Designing a minibinder for a peptidylprolyl isomerase

The site on this eukaryotic peptidylprolyl isomerase mixes aromatic and aliphatic side chains with charged groups and backbone that can form hydrogen bonds. A binder has to cover the greasy surfaces without stranding polar groups that give up their water. Nothing here is measured: every structure and outcome comes from a prediction.

Target sequence: MIMGVTVERISPGDGVTFPQKGDTVTIHYVGTLVDGGKKFDSSRDRGVPFQTEIGTGKVIRGWDEGVPKLSLGEKAKLITTPEFAYGTRGFPPVIPPNAALLFEVELLAINGPPIPRGAVKGPKDPQ

Starting binder, 89 residues: EEEEEEEEEEEAKEEEKRGLNLPQQLLHIIAKYLLEKLKEGKVEEAMRTIKKAGFSIAELRQLRRYLRRYPELGRFRRYIRKLIRKKAQ

Backbone model:
């Protein structure tokens, strides 16, 4: 792929509300390897959507560039080159080196209610 | 004590590499993998996987910090600290 991430629409969103850099998005996703189709992760299996800041390097580049192209409520496939995912390194045995990935995503909210994944204060390391 | 020395070294490198750390999805995938291997009794296999992954010191620090969310993964957090110490030599 010449673009690094390709967006294939499944079901339209509202067509007007798009994530901006620094927004917090709430997403359900299923990730599969393009080669062979094996599922490597799924927020739907967990029953808890994934929530992250977008456009700021917190997630793979394929999401940082692909997710802002979706409007609120949209379902789409994000198909990433390895460079826009986990690269030459991957994380074997779960993600092979140089793996192109497919994420079926649903954009559930933009700046919605927080899901408390890190809501508790963490300990300070240096004293 | 050992942790404090490694943290100082890690903090210097982390500041230099800000914004190039592991993606949040990958941290979750790694945690899930470790939990599965723990349940299967395959702790040594999982430790070898972490070692072979080739994470930088900054990435190992990020992973170790992320794994605080999972008390049952303490063995892996201690192993990762050991890997950080070895790389810092």
């Amino acid at each position: 792929m010449i673009m690094g991430v390709t967006v294939e629409r499944i079901s339209p969103g509202d067509g007007v509300t798009f994530p901006q850099k620094g927004d917090t998005v709430t997403i359900h996703y299923v990730g599969t390897l393009v080669d062979g189709g094996k599922k490597f992760d799924s927020s739907r299996d967990r029953g808890v959507p994934f929530q992250t800041e977008i456009g700021t390097g917190k997630v793979i580049r394929g999401w940082d560039e692909g997710v802002p192209k979706l409007s609120l409520g949209e379902k789409a496939k994000l198909i990433t080159t390895p460079e826009f995912a986990y690269g030459t390194r991957g994380f074997p045995p779960v993600i092979p080196p140089n793996a192109a990935l497919l994420f079926e995503v649903e954009l559930l909210a933009i700046n919605g209610p927080p899901i408390p994944r890190g809501a508790v204060k963490g300990p300070k390391d240096p004293q | 004590e050992e942790e404090e020395e490694e943290e100082e070294e890690e903090e210097a490198k982390e500041e230099e590499k800000r914004g190039l750390n592991l993606p949040q999805q990958l941290l979750h995938i790694i945690a899930k993998y470790l939990l599965e291997k723990l349940k299967e009794g395959k702790v040594e296999e999982a430790m070898r996987t972490i070692k072979k992954a080739g994470f930088s010191i900054a990435e190992l620090r990020q992973l170790r910090r992320y794994l605080r969310r999972y008390p049952e993964l303490g063995r892996f957090r201690r192993y990762i600290r050991k890997l950080i110490r070895k790389k810092a030599q």

Each step edits the parent, the best design so far, and is judged against it. Residues belong to the binder unless marked as the target's.

What does E11D + L26T + R68M do? L26, in helix 2, rests against target Y86 and F91, while E11 and R68 have no steady partner.

Result: The set is computed to be strongly unfavorable, with no reliable binding pose. Threonine is shorter and more polar than leucine, so it may cover those rings poorly.

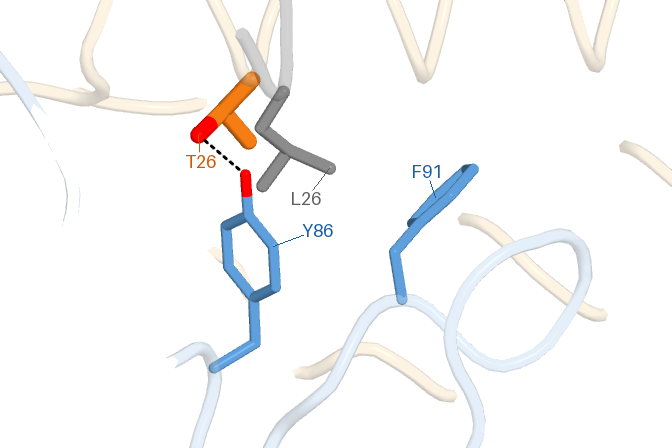
L26T near target Y86 and F91, with the old side chain gray, the new one orange and target residues blue. In every panel, a dashed line is a polar contact in that particular model; the text counts only contacts that most of the models share.

How does H28P + I29V fare? In helix 2, H28 hydrogen-bonds to target R46, and I29 sits among target F40, D41, Y86 and V94.

Result: The pair is computed to be favorable and becomes the parent. P28 touches target R46 without the hydrogen bond, and V29 keeps its neighbors except target Y86. Q24 gains a hydrogen bond to target T52 and Q25 leans on target I60, while L26 loses target F91. The smaller side chains may let the helix settle differently, though neither edit can be credited alone.

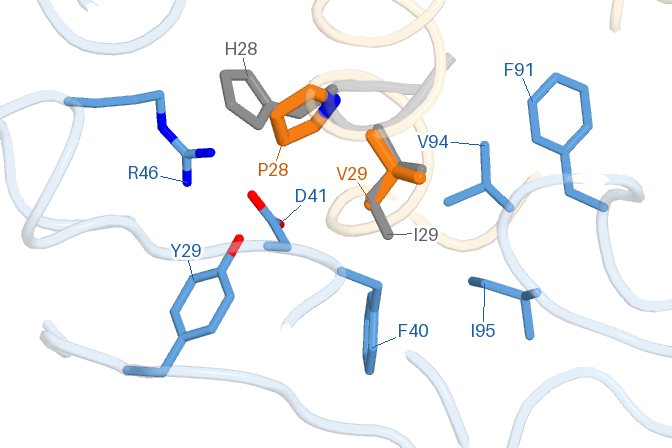
H28P + I29V with target F40, D41, R46 and V94.

What about I30S + G54F + E59D? I30 touches target F91. Target R89 forms a hydrogen bond with the backbone of loop residue G54 and a salt bridge with E59 in helix 4.

Result: These edits are computed to be highly unfavorable, and the binder's placement becomes uncertain. Serine offers less nonpolar surface, phenylalanine restricts the loop and aspartate has a shorter reach; any could be responsible.

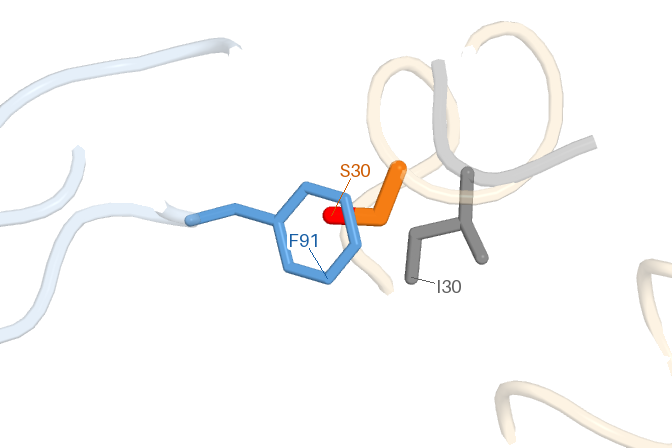
I30S overlaid on the parent's pose, beside target F91.

What happens with Q25Y + I50M? Q25 lies against target F50, V59 and I60 and hydrogen-bonds to that isoleucine's backbone. I50, in helix 3, touches target F91.

Result: No dependable pose emerges, and the pair is computed to be very unfavorable. Tyrosine may be too bulky to preserve the backbone bond.

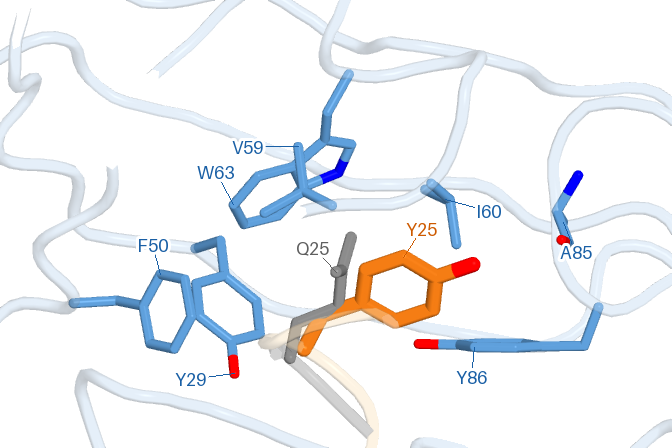
Q25Y overlaid on the parent's pose, among target F50, V59, I60 and W63.

And Q25M + G54D? These replace the residues that hydrogen-bond to the backbone of target I60 and to target R89, respectively.

Result: The combination is computed to be unfavorable. M25 extends to target W63 but loses the backbone bond, and D54 only grazes target R89. Added nonpolar contact apparently does not repay the lost hydrogen bonds.

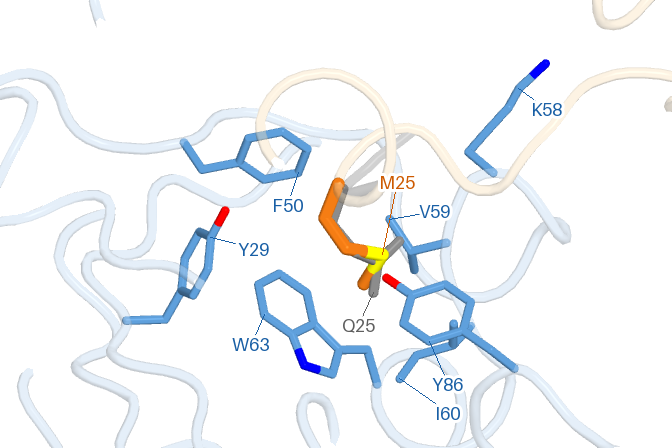
Q25M with target F50, V59, I60 and W63.

Where does Q24H + Y70W lead? Q24 hydrogen-bonds to target T52 and lies against target K58, with which it shares a backbone-to-backbone bond. Loop residue Y70 has no steady contact.

Result: The change is computed to be about neutral, so the parent stays. H24 keeps its hold on target K58 but loses target T52, F55 leaves target R89, and W70 meets target K121. Either the lost contacts matter little or the new one offsets them.

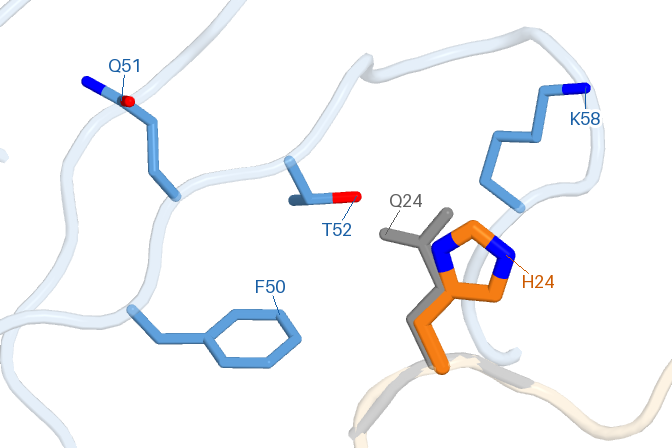
Q24H near target T52 and K58.

What follows from V29Y + K39I? V29 nestles against target F40, D41 and V94, whereas K39, farther along helix 2, has no regular partner.

Result: This pair is computed to be strongly unfavorable, leaving the pose unresolved. A space that accepts valine or isoleucine probably lacks room for tyrosine.

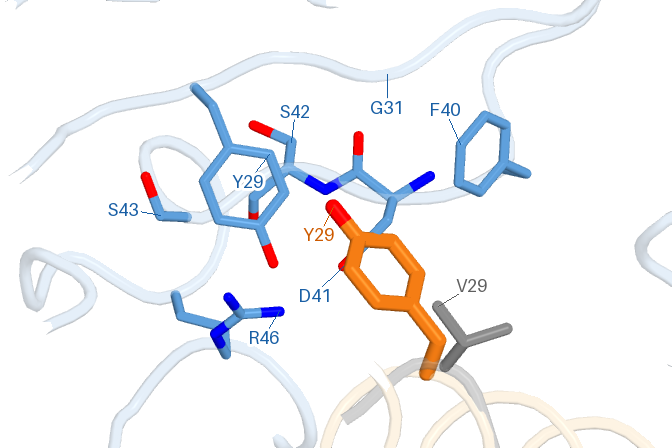
V29Y overlaid on the parent's pose, near target F40, D41 and R46.

What does P28D + V29Y + K39S give? It edits the same two positions along with P28, which touches target R46.

Result: Again the outcome is computed to be strongly unfavorable, without a trustworthy pose. Aspartate could in principle pair with the arginine, but it brings no rescue. The shared V29Y is the likeliest cause.

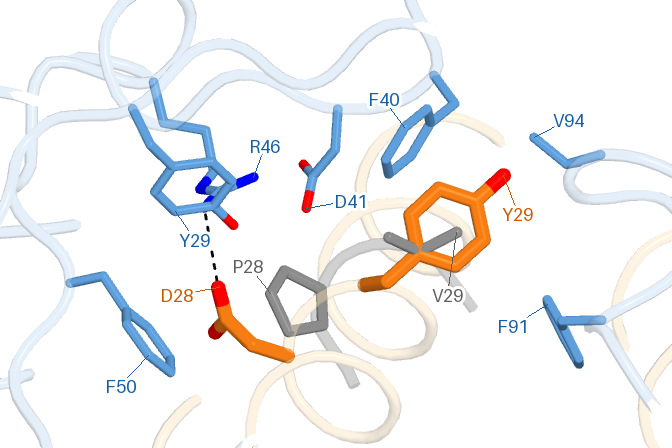
P28D + V29Y with target F40, D41, R46 and V94.

How does the site respond to L26F + A53I? L26 touches target Y86, and A53, in helix 3, hydrogen-bonds through its backbone to target R89.

Result: The edits are computed to be very unfavorable. F26 still meets target Y86, I53 lies against target R89, F91 and P92, and T49 reaches target P93. The backbone bond disappears, however, and the extra bulk may disturb the fit against this target loop.

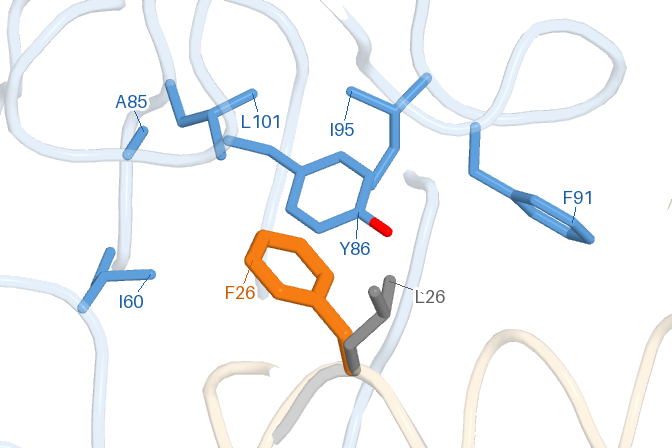
L26F near target Y86, F91 and I95.

What about E36G + A53E + E59L? E36, in helix 2, has no steady contact, while A53 and E59 both engage target R89.

Result: The trio is computed to be highly unfavorable. E53 keeps the backbone bond, forms a salt bridge to target R89 and touches target F91 and P92; G36 and L59 make no lasting contact. Elsewhere, L26 gains contacts and P23 loses target Y86. The contacts alone do not explain the drop, though glycine may weaken the helix and the relocated salt bridge may be a poor substitute.

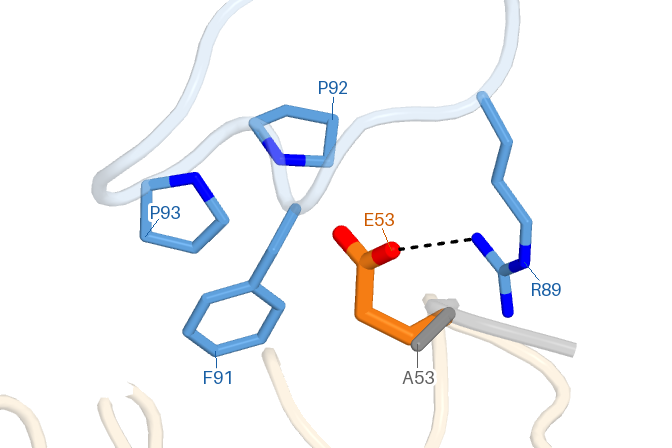
A53E with target R89, F91, P92 and P93.

What comes of E4N + Q25D + A53N? E4 has no steady partner, Q25 bonds to the backbone of target I60, and the A53 backbone bonds to target R89.

Result: All three are carried forward, as the set is computed to be favorable. D25 keeps the backbone bond, adds a hydrogen bond to target Y86 and touches target W63, giving up target F50. N53 trades its old bond for one to the backbone of target P92 and rests against target F91. N4 makes no steady contact. L26 regains target F91, P28 meets target F50 and F55 leaves target R89. Short polar side chains plausibly satisfy these partners without crowding, but their shares cannot be separated.

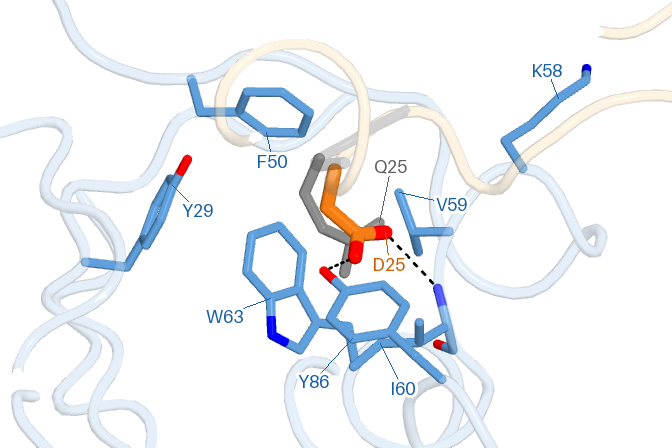
Q25D among target V59, I60, W63 and Y86.

How does D25I + F55N compare? D25 hydrogen-bonds to target I60 and Y86, and loop residue F55 touches target F91.

Result: The pair is computed to be strongly unfavorable. I25 adds contact with target Y29 and F50 but forms neither hydrogen bond, and N55 only brushes target R89 and F91. P28 loses target R46 and Y33 loses target F91. As with methionine, the pocket seems to need a polar partner despite its greasy walls.

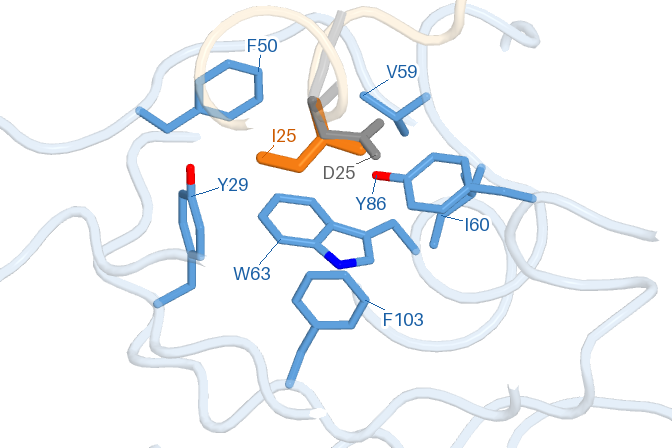
D25I among target Y29, F50, I60, W63 and Y86.

What happens with P23Y + Y33H + L35A? P23, just before helix 2, fits against target V59, I60 and Y86. Y33 covers target F91, P93 and V94, and L35 skims target G122 and P123.

Result: The set is computed to be very unfavorable, and no pose is convincing. Tyrosine may crowd the proline's niche, while histidine offers less nonpolar cover at position 33.

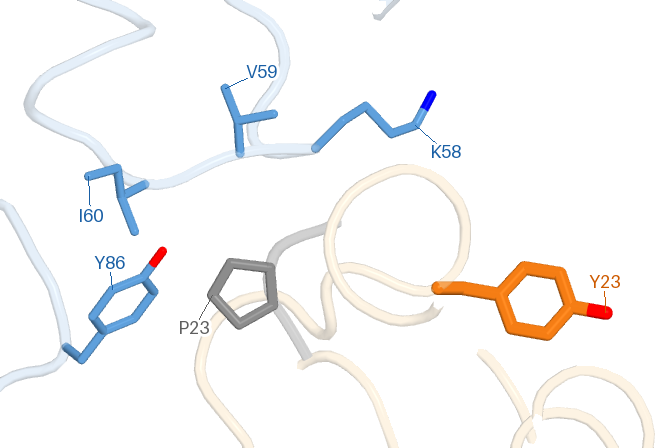
P23Y overlaid on the parent's pose, near target V59, I60 and Y86.

And L22F + Y33L + Y70E? Y33 lies across target F91, P93 and V94. L22 grazes target K58 and R89, and Y70 grazes target V120 through G122.

Result: Computed to be highly unfavorable, this variant also lacks a clear pose. With the previous step, it suggests that the broad ring of Y33 matters, though the accompanying edits could be to blame.

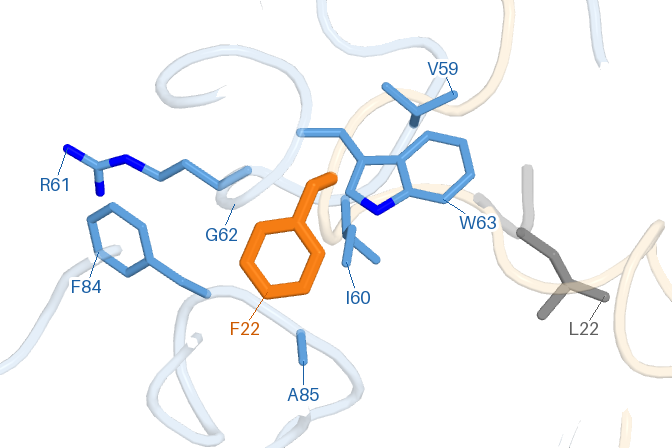
L22F overlaid on the parent's pose, near target V59, I60, R61 and W63.

What does E16A + L26Y + N53T do? E16, in helix 1, forms a salt bridge with target K58. L26 touches target Y86 and F91, and N53 bonds to the backbone of target P92.

Result: The edits are computed to be strongly unfavorable, with the binder's position in doubt. Alanine cannot pair with lysine, tyrosine may overfill the leucine's space, and threonine may not reach the backbone.

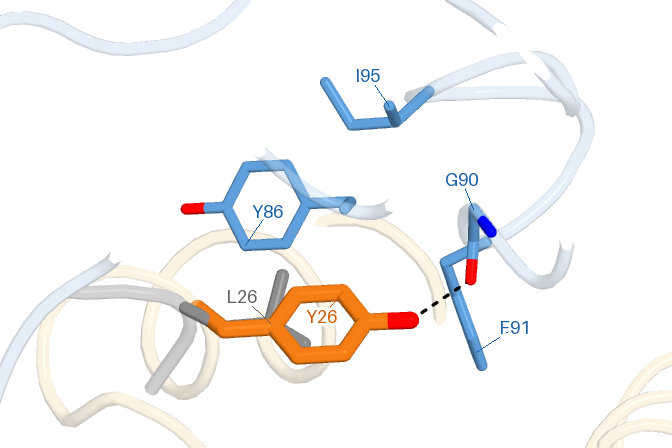
L26Y with target Y86, G90, F91 and I95.

How does L26F + F55M fare? Both original residues touch target F91, and L26 also meets target Y86.

Result: The pair is computed to be very unfavorable. F26 keeps both neighbors, but M55 makes only glancing contact. P23 and D25 no longer sit snugly against target Y86, and Q24 loses its bond to target T52. New contacts from D25 to target F50 and K32 to target D41 suggest that the larger ring shifts the helix.

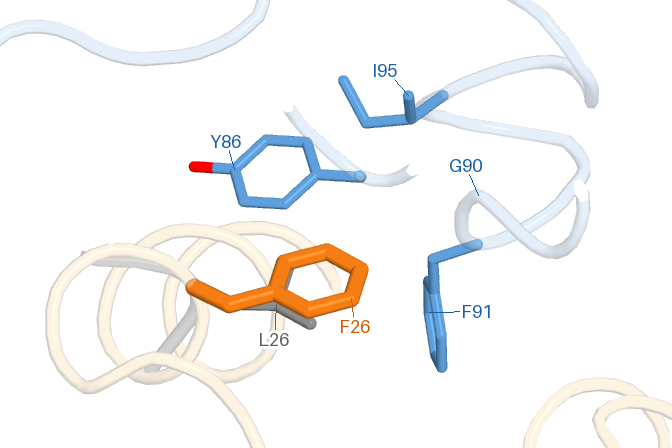
L26F beside target Y86, G90, F91 and I95.

What about E16N + Q24M + I30Y? E16 and Q24 both engage target K58, Q24 also bonds to target T52, and I30 touches target F91.

Result: The combination is computed to be strongly unfavorable and yields no credible pose. Losing the salt bridge or crowding position 30 could explain it. Losing the bond to target T52 seems insufficient, since the Q24H variant tolerates that.

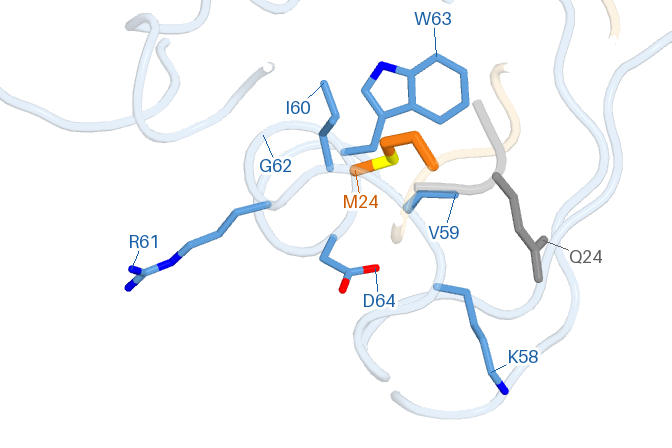
Q24M overlaid on the parent's pose, near target K58, V59 and I60.

The best design overall carries E4N + Q25D + H28P + I29V + A53N. It is computed to be far more favorable than the start, with a confidently predicted interface, although R68 sits near the like charge of target R117.

Final sequence: EEENEEEEEEEAKEEEKRGLNLPQDLLPVIAKYLLEKLKEGKVEEAMRTIKKNGFSIAELRQLRRYLRRYPELGRFRRYIRKLIRKKAQ

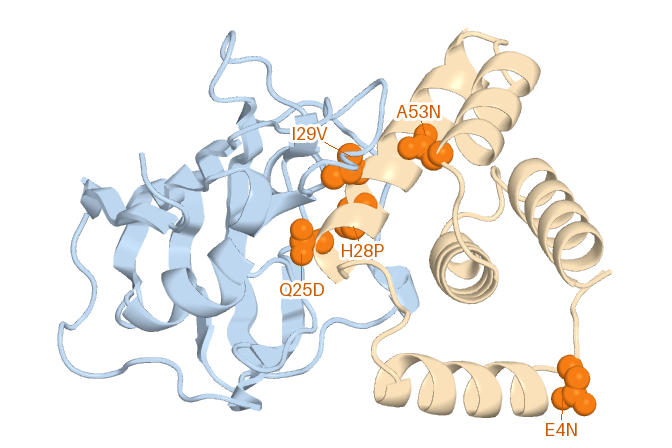
The final complex, with the target pale blue, the binder pale orange and side chains that differ from the start as orange spheres.

Because edits come in groups, the preferences at single positions are inferences. The predictions favor a short hydrogen-bond acceptor, D25, facing target Y86 and the backbone of target I60, surrounded by compact nonpolar residues: P23, L26, P28 and V29. Around target F91 they favor the nonpolar cover of I30, Y33 and F55, with T49 alongside and N53 bonding to the backbone of target P92. At the edges, they favor keeping the Q24 backbone bond to target K58 and the salt bridges from E16 to target K58 and E59 to target R89. They disfavor aromatic rings at positions 23, 25, 26, 29 and 30, polar substitutes at 26 and 30, and trading the hydrogen bonds at 25 or 53 for more greasy contact.